The starting design is a 76-residue minibinder that lays a helix and a loop against GldH, a gliding motility lipoprotein from a Bacteroidota bacterium.

Target: MKNLFLRTILIIVLLMGCNSDNIIHSYYSFPEQNWKRFDNPIIEIDINKPGIFYDMWIELDYDVSKTLDEFLITVIMSTPSGEIRSRNLTLDMATGDGKIRIILRKDFAFSEKGPCTFEIENRSQNIETKGLKRIGIVLEKSK

Starting binder: QMTLEQLLIKLIDIMFDYRLAMRMRRRGRRKEEEDDDDEDDDDDDDDWLRYRFSPNVEERYEQRFARVLRQFLESQ

Structure prediction before any mutation:
Amino acid sequence: MKNLFLRTILIIVLLMGCNSDNIIHSYYSFPEQNWKRFDNPIIEIDINKPGIFYDMWIELDYDVSKTLDEFLITVIMSTPSGEIRSRNLTLDMATGDGKIRIILRKDFAFSEKGPCTFEIENRSQNIETKGLKRIGIVLEKSK
Amino acid sequence: QMTLEQLLIKLIDIMFDYRLAMRMRRRGRRKEEEDDDDEDDDDDDDDWLRYRFSPNVEERYEQRFARVLRQFLESQ
């Protein structure tokens, strides 16, 4: 029965897809490639399984044709239970090729399932910064 | 001489700091009473900033806000 065989293969493919997600990411795109100091990106990542260890990264995509000074950001993570953690990071575009990838935390395990939010504050000396395409949070499973 | 843009940047930074402090205030009374002698860095090797509860948050930020405004007005 060819139809039964096809259904069995389809089910197997679906099951294989459920078990492998080594990278979770979410991005905020800057309107008109412009980050205004009042517009804090809020990035939500839904954690499906607690206890998995991730390396957490900040990624910024920017326009290489622009000369962009380095600047400070503050990243604020909030968990569903109300835990708040923050960290200051410096974004340095001087040697980049249009993407910055910097560590936020290594070997971090979420203790609960649910939506975690990352709010990113611009701490630069400019009321707005042009030439920024998007900023995001990337979780990569640790070994 | 402080420009209007420089004033706005300082006020935004104060507002961001205040908002975070108020969010942390709701959680953090426990830490100040427990950790009177150590912030306990807690040996997290990363740079996640640990919240520290501080009393009189509203008054501290009101004074900081007023100081920045006074500096601007005096620089004109």
């Amino acid at each position: 029965m060819k139809n039964l065989f096809l259904r069995t293969i389809l089910i197997i493919v679906l099951l294989m897809g459920c078990n492998s997600d080594n990278i979770i990411h979410s991005y905020y795109s800057f309107p008109e490639q412009n980050w205004k100091r009042f517009d804090n990106p809020i990035i939500e990542i839904d954690i499906n399984k607690p206890g998995i260890f991730y390396d957490m990264w900040i990624e910024l995509d920017y326009d290489v044709s622009k000369t962009l000074d380095e600047f400070l950001i503050t990243v604020i993570m909030s968990t569903p239970s109300g835990e708040i953690r923050s960290r200051n990071l410096t974004l340095d575009m001087a040697t980049g090729d249009g993407k910055i990838r910097i560590i936020l935390r290594k070997d971090f395990a979420f203790s609960e399932k649910g939506p975690c939010t990352f709010e990113i504050e611009n701490r630069s000396q400019n009321i707005e910064t042009k030439g920024l395409k998007r900023i995001g949070i990337v979780l990569e499973k640790s070994k | 001489q402080m420009t209007l843009e420089q004033l706005l940047i300082k006020l935004i930074d104060i507002m961001f700091d205040y908002r975070l402090a108020m969010r942390m205030r709701r959680r953090g009374r426990r830490k100040e009473e427990e950790d009177d002698d150590d912030e306990d860095d807690d040996d997290d090797d990363d740079d996640w900033l640990r919240y520290r509860f501080s009393p009189n948050v509203e008054e501290r930020y009101e004074q900081r806000f007023a100081r920045v405004l006074r500096q601007f007005l005096e620089s004109q």

Along the binder's helix, Ile9 rests on the target's Gln125 to Ile127 loop, Asp13 and Asp17 pair with target arginines, and Arg19 and Arg23 pair with target glutamates. Binder Trp48 reaches from its loop onto the target's strands. All structures and binding changes here are computed, not measured.

Problem: Binder Ile12 touches target Arg37 and Phe38, while binder Arg23 contacts target Ser78, Ile84 and Glu119. Is GldH predicted to be bound less tightly after Ile12 to His and Arg23 to Ile?

Solution: Yes, less tightly. The variant cannot be placed reliably. Losing Arg23's salt bridge may matter, but neither replacement is isolated.

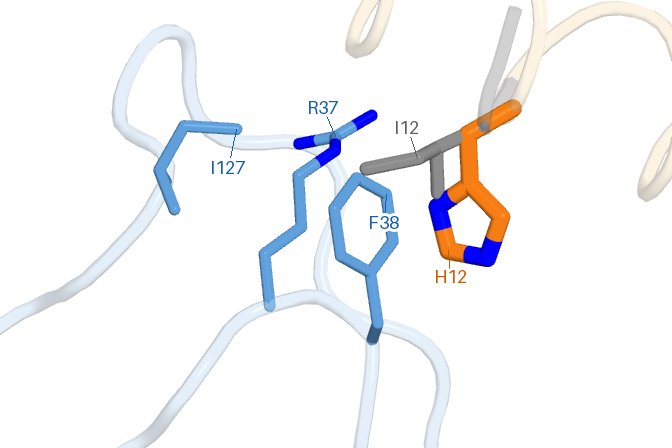
Ile12 to His near target Arg37, Phe38 and Ile127, with the old side chain gray, the new orange and the target blue. Only one of the repeated predictions is pictured each time, with dashes for its possible hydrogen bonds; a bond that most other predictions lack is treated as absent in the text.

Problem: Binder Asp13 forms salt bridges with target Arg37 and Arg123; binder Asp46 grazes target Arg105. Assume Asp13 to Tyr and Asp46 to Glu are introduced. Is binding predicted to drop?

Solution: Yes, sharply. No dependable pose emerges, plausibly because neutral, bulky tyrosine cannot replace a carboxylate between arginines.

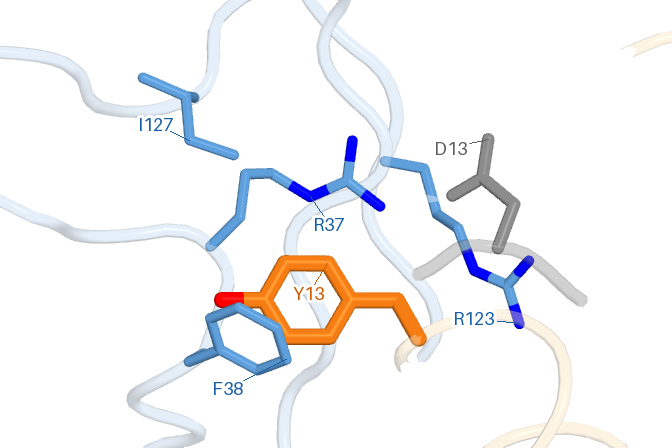
Asp13 to Tyr, laid onto the earlier pose, near target Arg37 and Arg123.

Problem: Binder Arg27 hydrogen-bonds to the target's Gly82 backbone and touches its Glu83. What does Arg27 to Ala do to binding?

Solution: It strengthens predicted binding, giving the best design so far. Ala27 lies against target Ile84, where a small nonpolar group may fit better than a long charged one.

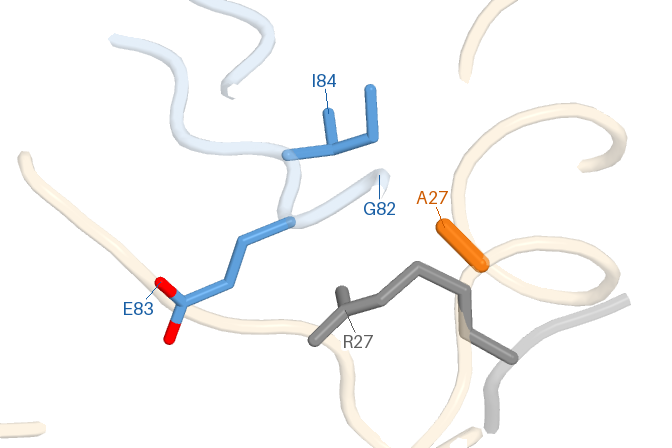
Arg27 to Ala near target Gly82, Glu83 and Ile84.

Problem: Binder Ile12 now touches target Arg37, and binder Asp42 has no lasting contact. Gain, loss or no change from Ile12 to His with Asp42 to Glu?

Solution: Essentially no predicted change, so neither is kept. His12 meets target Phe38 and hydrogen-bonds to target Glu121, but binder Arg19 loses its salt bridge to target Glu119, perhaps cancelling the benefit.

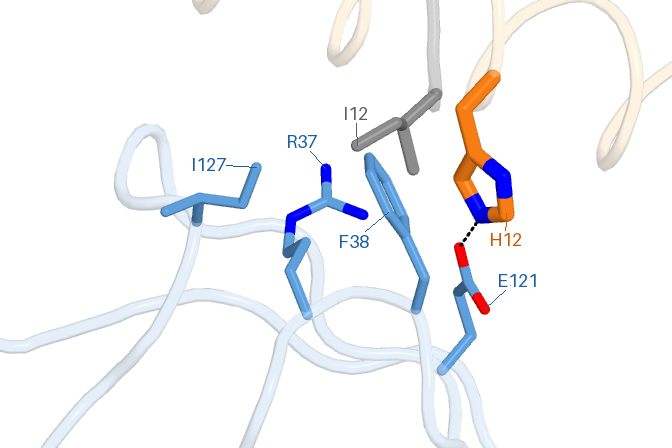
Ile12 to His near target Arg37, Phe38 and Glu121.

Problem: Binder Glu33 has no steady partner, and binder Asp46 makes a backbone hydrogen bond with target Arg87. Is looser binding expected after Glu33 to Asp and Asp46 to Glu?

Solution: No, about equally tight, and neither is kept. Neither new residue holds a contact, suggesting that the hydrogen bond is dispensable.

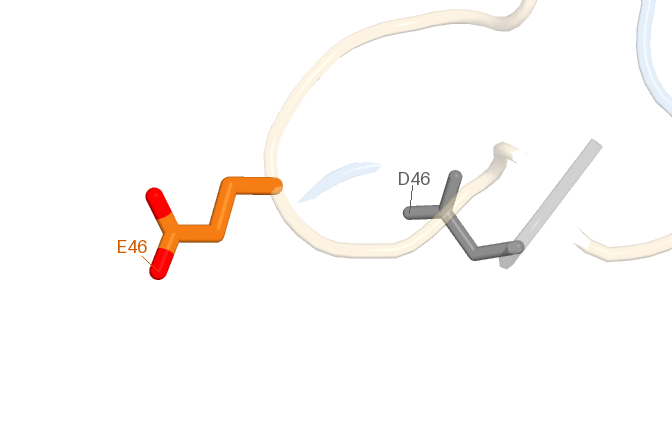
Asp46 to Glu, with the old binder laid onto the new pose.

Problem: Assume binder Ile12, against target Arg37, is the only residue replaced: Ile12 to His. Is binding predicted to drop?

Solution: No, it stays about level, and Ile12 remains. The same exchange of contacts appears as with Glu42. Histidine's harmlessness here points to Arg23 to Ile as the first variant's likely problem.

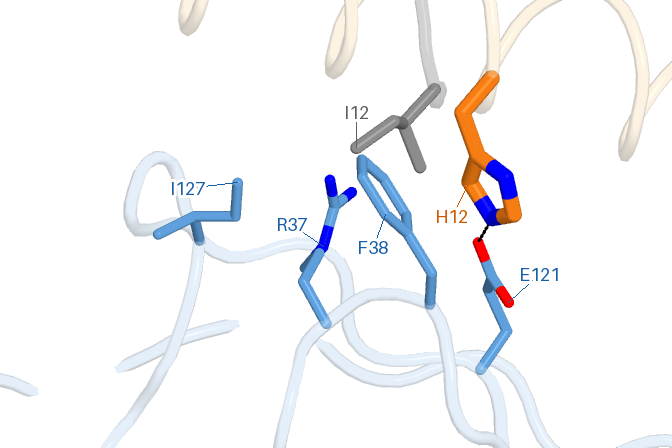
Ile12 to His alone, near target Arg37, Phe38 and Glu121.

Problem: Binder Phe16 lies against target Asn40, Glu121 and Arg123, a helical turn from binder Ile12. What does Ile12 to His with Phe16 to Leu do to binding?

Solution: It strengthens modelled binding, and both are carried forward. Leu16 still touches target Glu121 and Arg123, while His12 hydrogen-bonds to target Arg37. Since histidine alone is neutral, leucine makes the difference in this pairing, possibly by leaving room for histidine to settle.

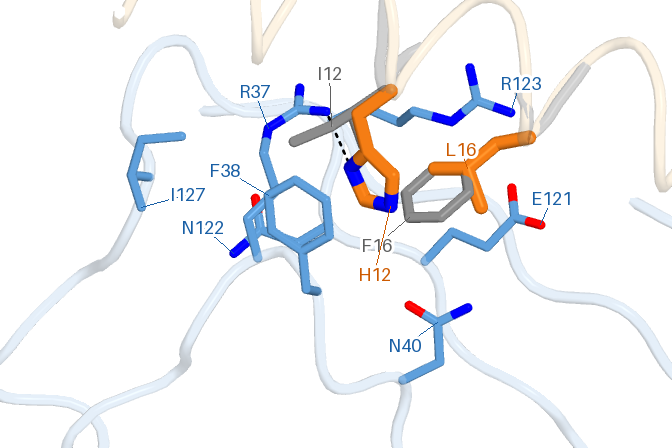
Phe16 to Leu and Ile12 to His near target Arg37, Phe38, Glu121 and Arg123.

Problem: Binder Glu5 touches target Ile127, and binder Leu16 touches target Glu121 and Arg123. Gain, loss or no change from Glu5 to Arg with Leu16 to Phe?

Solution: A large predicted loss. Arg5 keeps its contact, but binder His12 loses its bond to target Arg37, and binder Asp13 approaches the like-charged target Glu121. The bulkier ring probably shifts the helix, and Arg5 may add repulsion near the target's arginines.

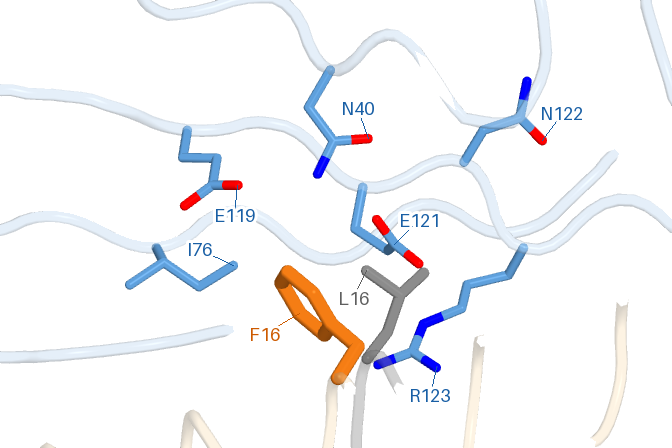
Leu16 to Phe near target Ile76, Glu119 and Glu121.

Problem: Binder Asp45 has no stable contact, while binder Asp46 now pairs with target Arg105. Is GldH predicted to be held less tightly after Asp45 to Glu and Asp46 to Gly?

Solution: No, about equally tightly, and neither is adopted. The salt bridge disappears and Glu45 only brushes that arginine, so the pairing seems to contribute little.

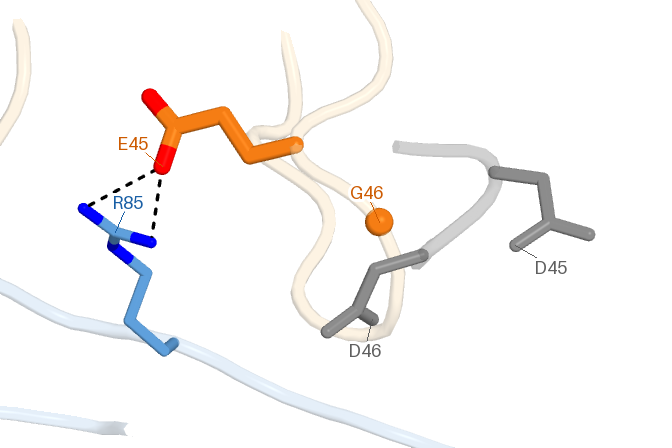
Asp45 to Glu and Asp46 to Gly near target Arg85, with the old binder laid onto the new pose.

Problem: Binder Glu5 touches target Ile127, and binder Ile9 contacts target Arg37 and Gln125 through Ile127. Assume Glu5 to Ser and Ile9 to Val are introduced. Is binding predicted to drop?

Solution: No, it stays roughly level, and neither is kept. Ser5 scarcely reaches the target, but Val9 retains isoleucine's partners, probably because it too is branched and nonpolar.

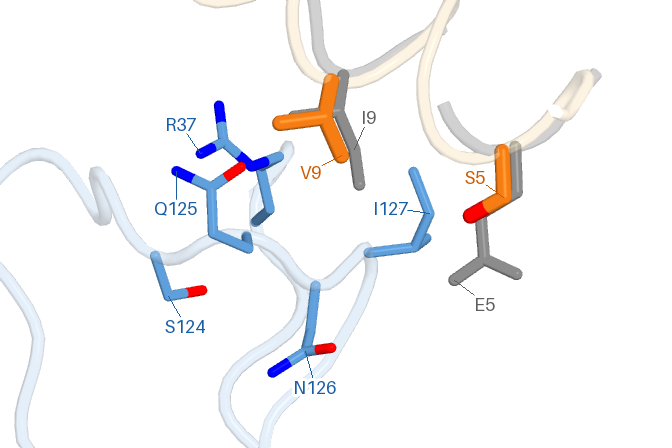
Ile9 to Val and Glu5 to Ser near target Arg37, Gln125 and Ile127.

Problem: Binder Arg30 has no steady partner, and binder Asp47 forms a salt bridge with target Arg87. What do Arg30 to Ser and Asp47 to Glu do to binding?

Solution: Nothing notable; predicted binding holds steady, and the best design so far stands. Glu47 merely grazes target Ser86, so this salt bridge also looks expendable.

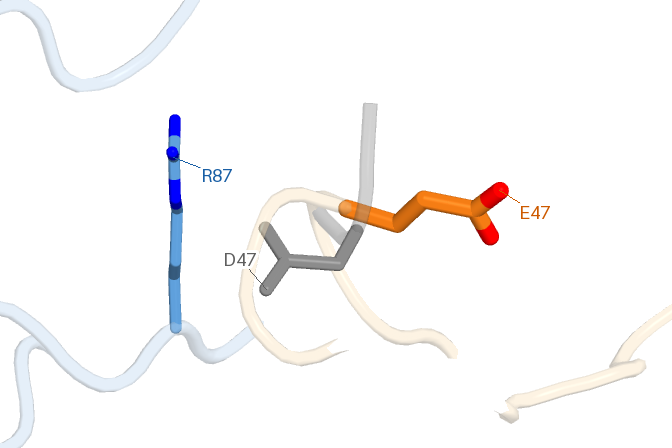
Asp47 to Glu near target Arg87.

Problem: Binder Ile9 sits on the target's Gln125 loop, and binder Asp13 bridges target Arg37 and Arg123. Gain, loss or no change from Ile9 to Tyr with Asp13 to Tyr?

Solution: A large predicted loss, with no trustworthy pose. Both Tyr13 variants fare badly, implicating the lost salt bridges, although Tyr9 could also crowd the interface.

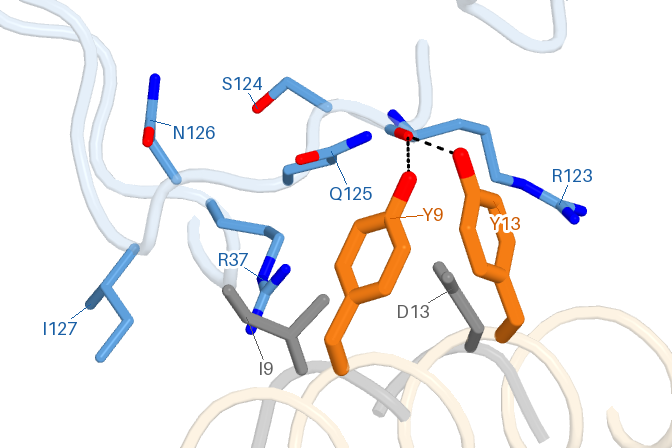
Ile9 to Tyr and Asp13 to Tyr near target Arg37, Arg123 and Ile127.

Problem: Binder Ile9 nestles between the target's Arg37 and its Gln125 loop. Is GldH expected to be bound less tightly after Ile9 to Lys?

Solution: Yes, less tightly. Lys9 keeps those neighbours and even adds hydrogen bonds. Partly burying a positive charge beside an arginine likely costs more than they return.

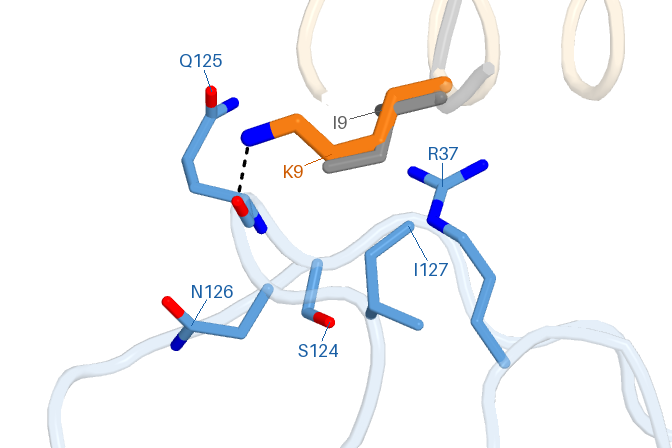
Ile9 to Lys near target Arg37, Gln125 and Ile127.

Problem: Binder Asp47 pairs with target Arg87, and binder Leu49 bonds backbone to backbone with target Ser86. Assume Asp47 to Gly and Leu49 to Arg are introduced. Is binding predicted to drop?

Solution: No, it is predicted to rise, and both are carried forward. Arg49 keeps the backbone bond. Binder Trp48 trades target Met56 and Phe108 for target Val75 and a hydrogen bond to the target's Leu104 backbone. The loop may seat better, though neither replacement can be credited alone.

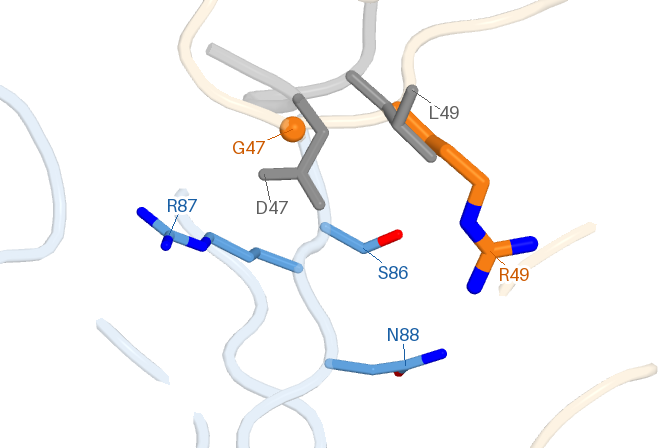
Leu49 to Arg and Asp47 to Gly near target Ser86, Arg87 and Asn88.

Problem: Binder Lys31 brushes target Ser81 and Glu83, and binder Tyr51 has no lasting contact. What do Lys31 to Arg and Tyr51 to Val do to binding?

Solution: They weaken predicted binding. Neither new residue holds the target, and binder Met24 loses touch with target Ser86. These contacts do not clearly explain the result.

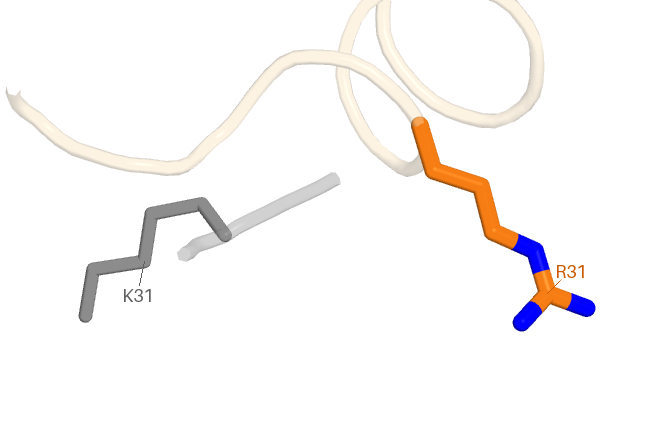
Lys31 to Arg, with the old binder laid onto the new pose.

Problem: Binder Leu16 touches target Glu121 and Arg123, and binder Arg49 bonds to the target's Ser86 backbone. Gain, loss or no change from Leu16 to Phe with Arg49 to Leu?

Solution: A predicted loss. The backbone bond survives, but binder His12 again leaves target Arg37, and binder Asp13 nears target Glu121. That recurring pattern implicates phenylalanine, though Leu49 may contribute.

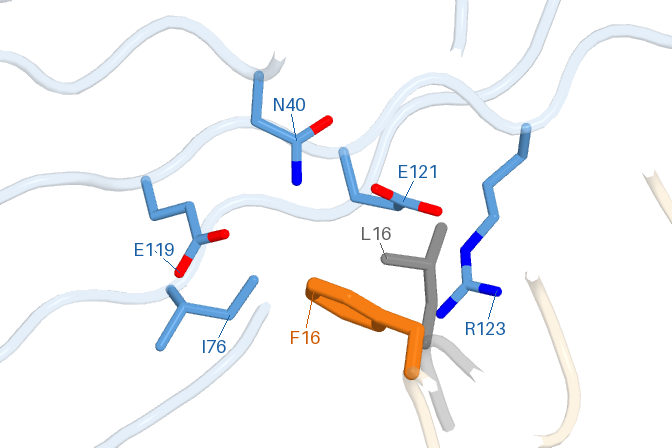
Leu16 to Phe near target Ile76, Glu119, Glu121 and Arg123.

The overall best design carries Ile12 to His, Phe16 to Leu, Arg27 to Ala, Asp47 to Gly and Leu49 to Arg. Its predicted binding is far better than the start's, with a confidently modelled interface.

Final binder: QMTLEQLLIKLHDIMLDYRLAMRMRRAGRRKEEEDDDDEDDDDDDDGWRRYRFSPNVEERYEQRFARVLRQFLESQ

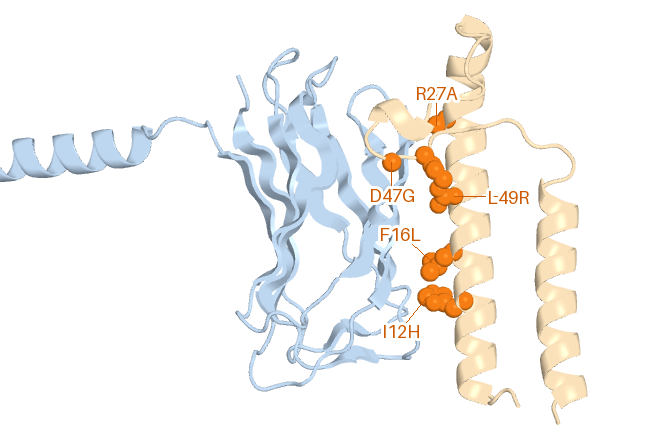
The final complex, with the target pale blue, the binder pale orange and side chains that differ from the start as orange spheres.

The predictions favor a helix that matches GldH's charges: binder Asp13 against target Arg37 and Arg123, binder Asp17 against target Arg123, and binder Arg19 and Arg23 against the target's Glu119 and Glu121 patch. On the binder, they also favor a branched nonpolar residue at 9, leucine at 16 alongside histidine at 12, and a small side chain at 27. In its loop, Trp48, flanked by Gly47 and Arg49, appears to be the anchor, while the acidic residues' salt bridges seem individually optional. They discourage lysine at 9, phenylalanine at 16 and, judging from paired replacements, giving up the charges at 13 or 23 or reversing the charge at 5.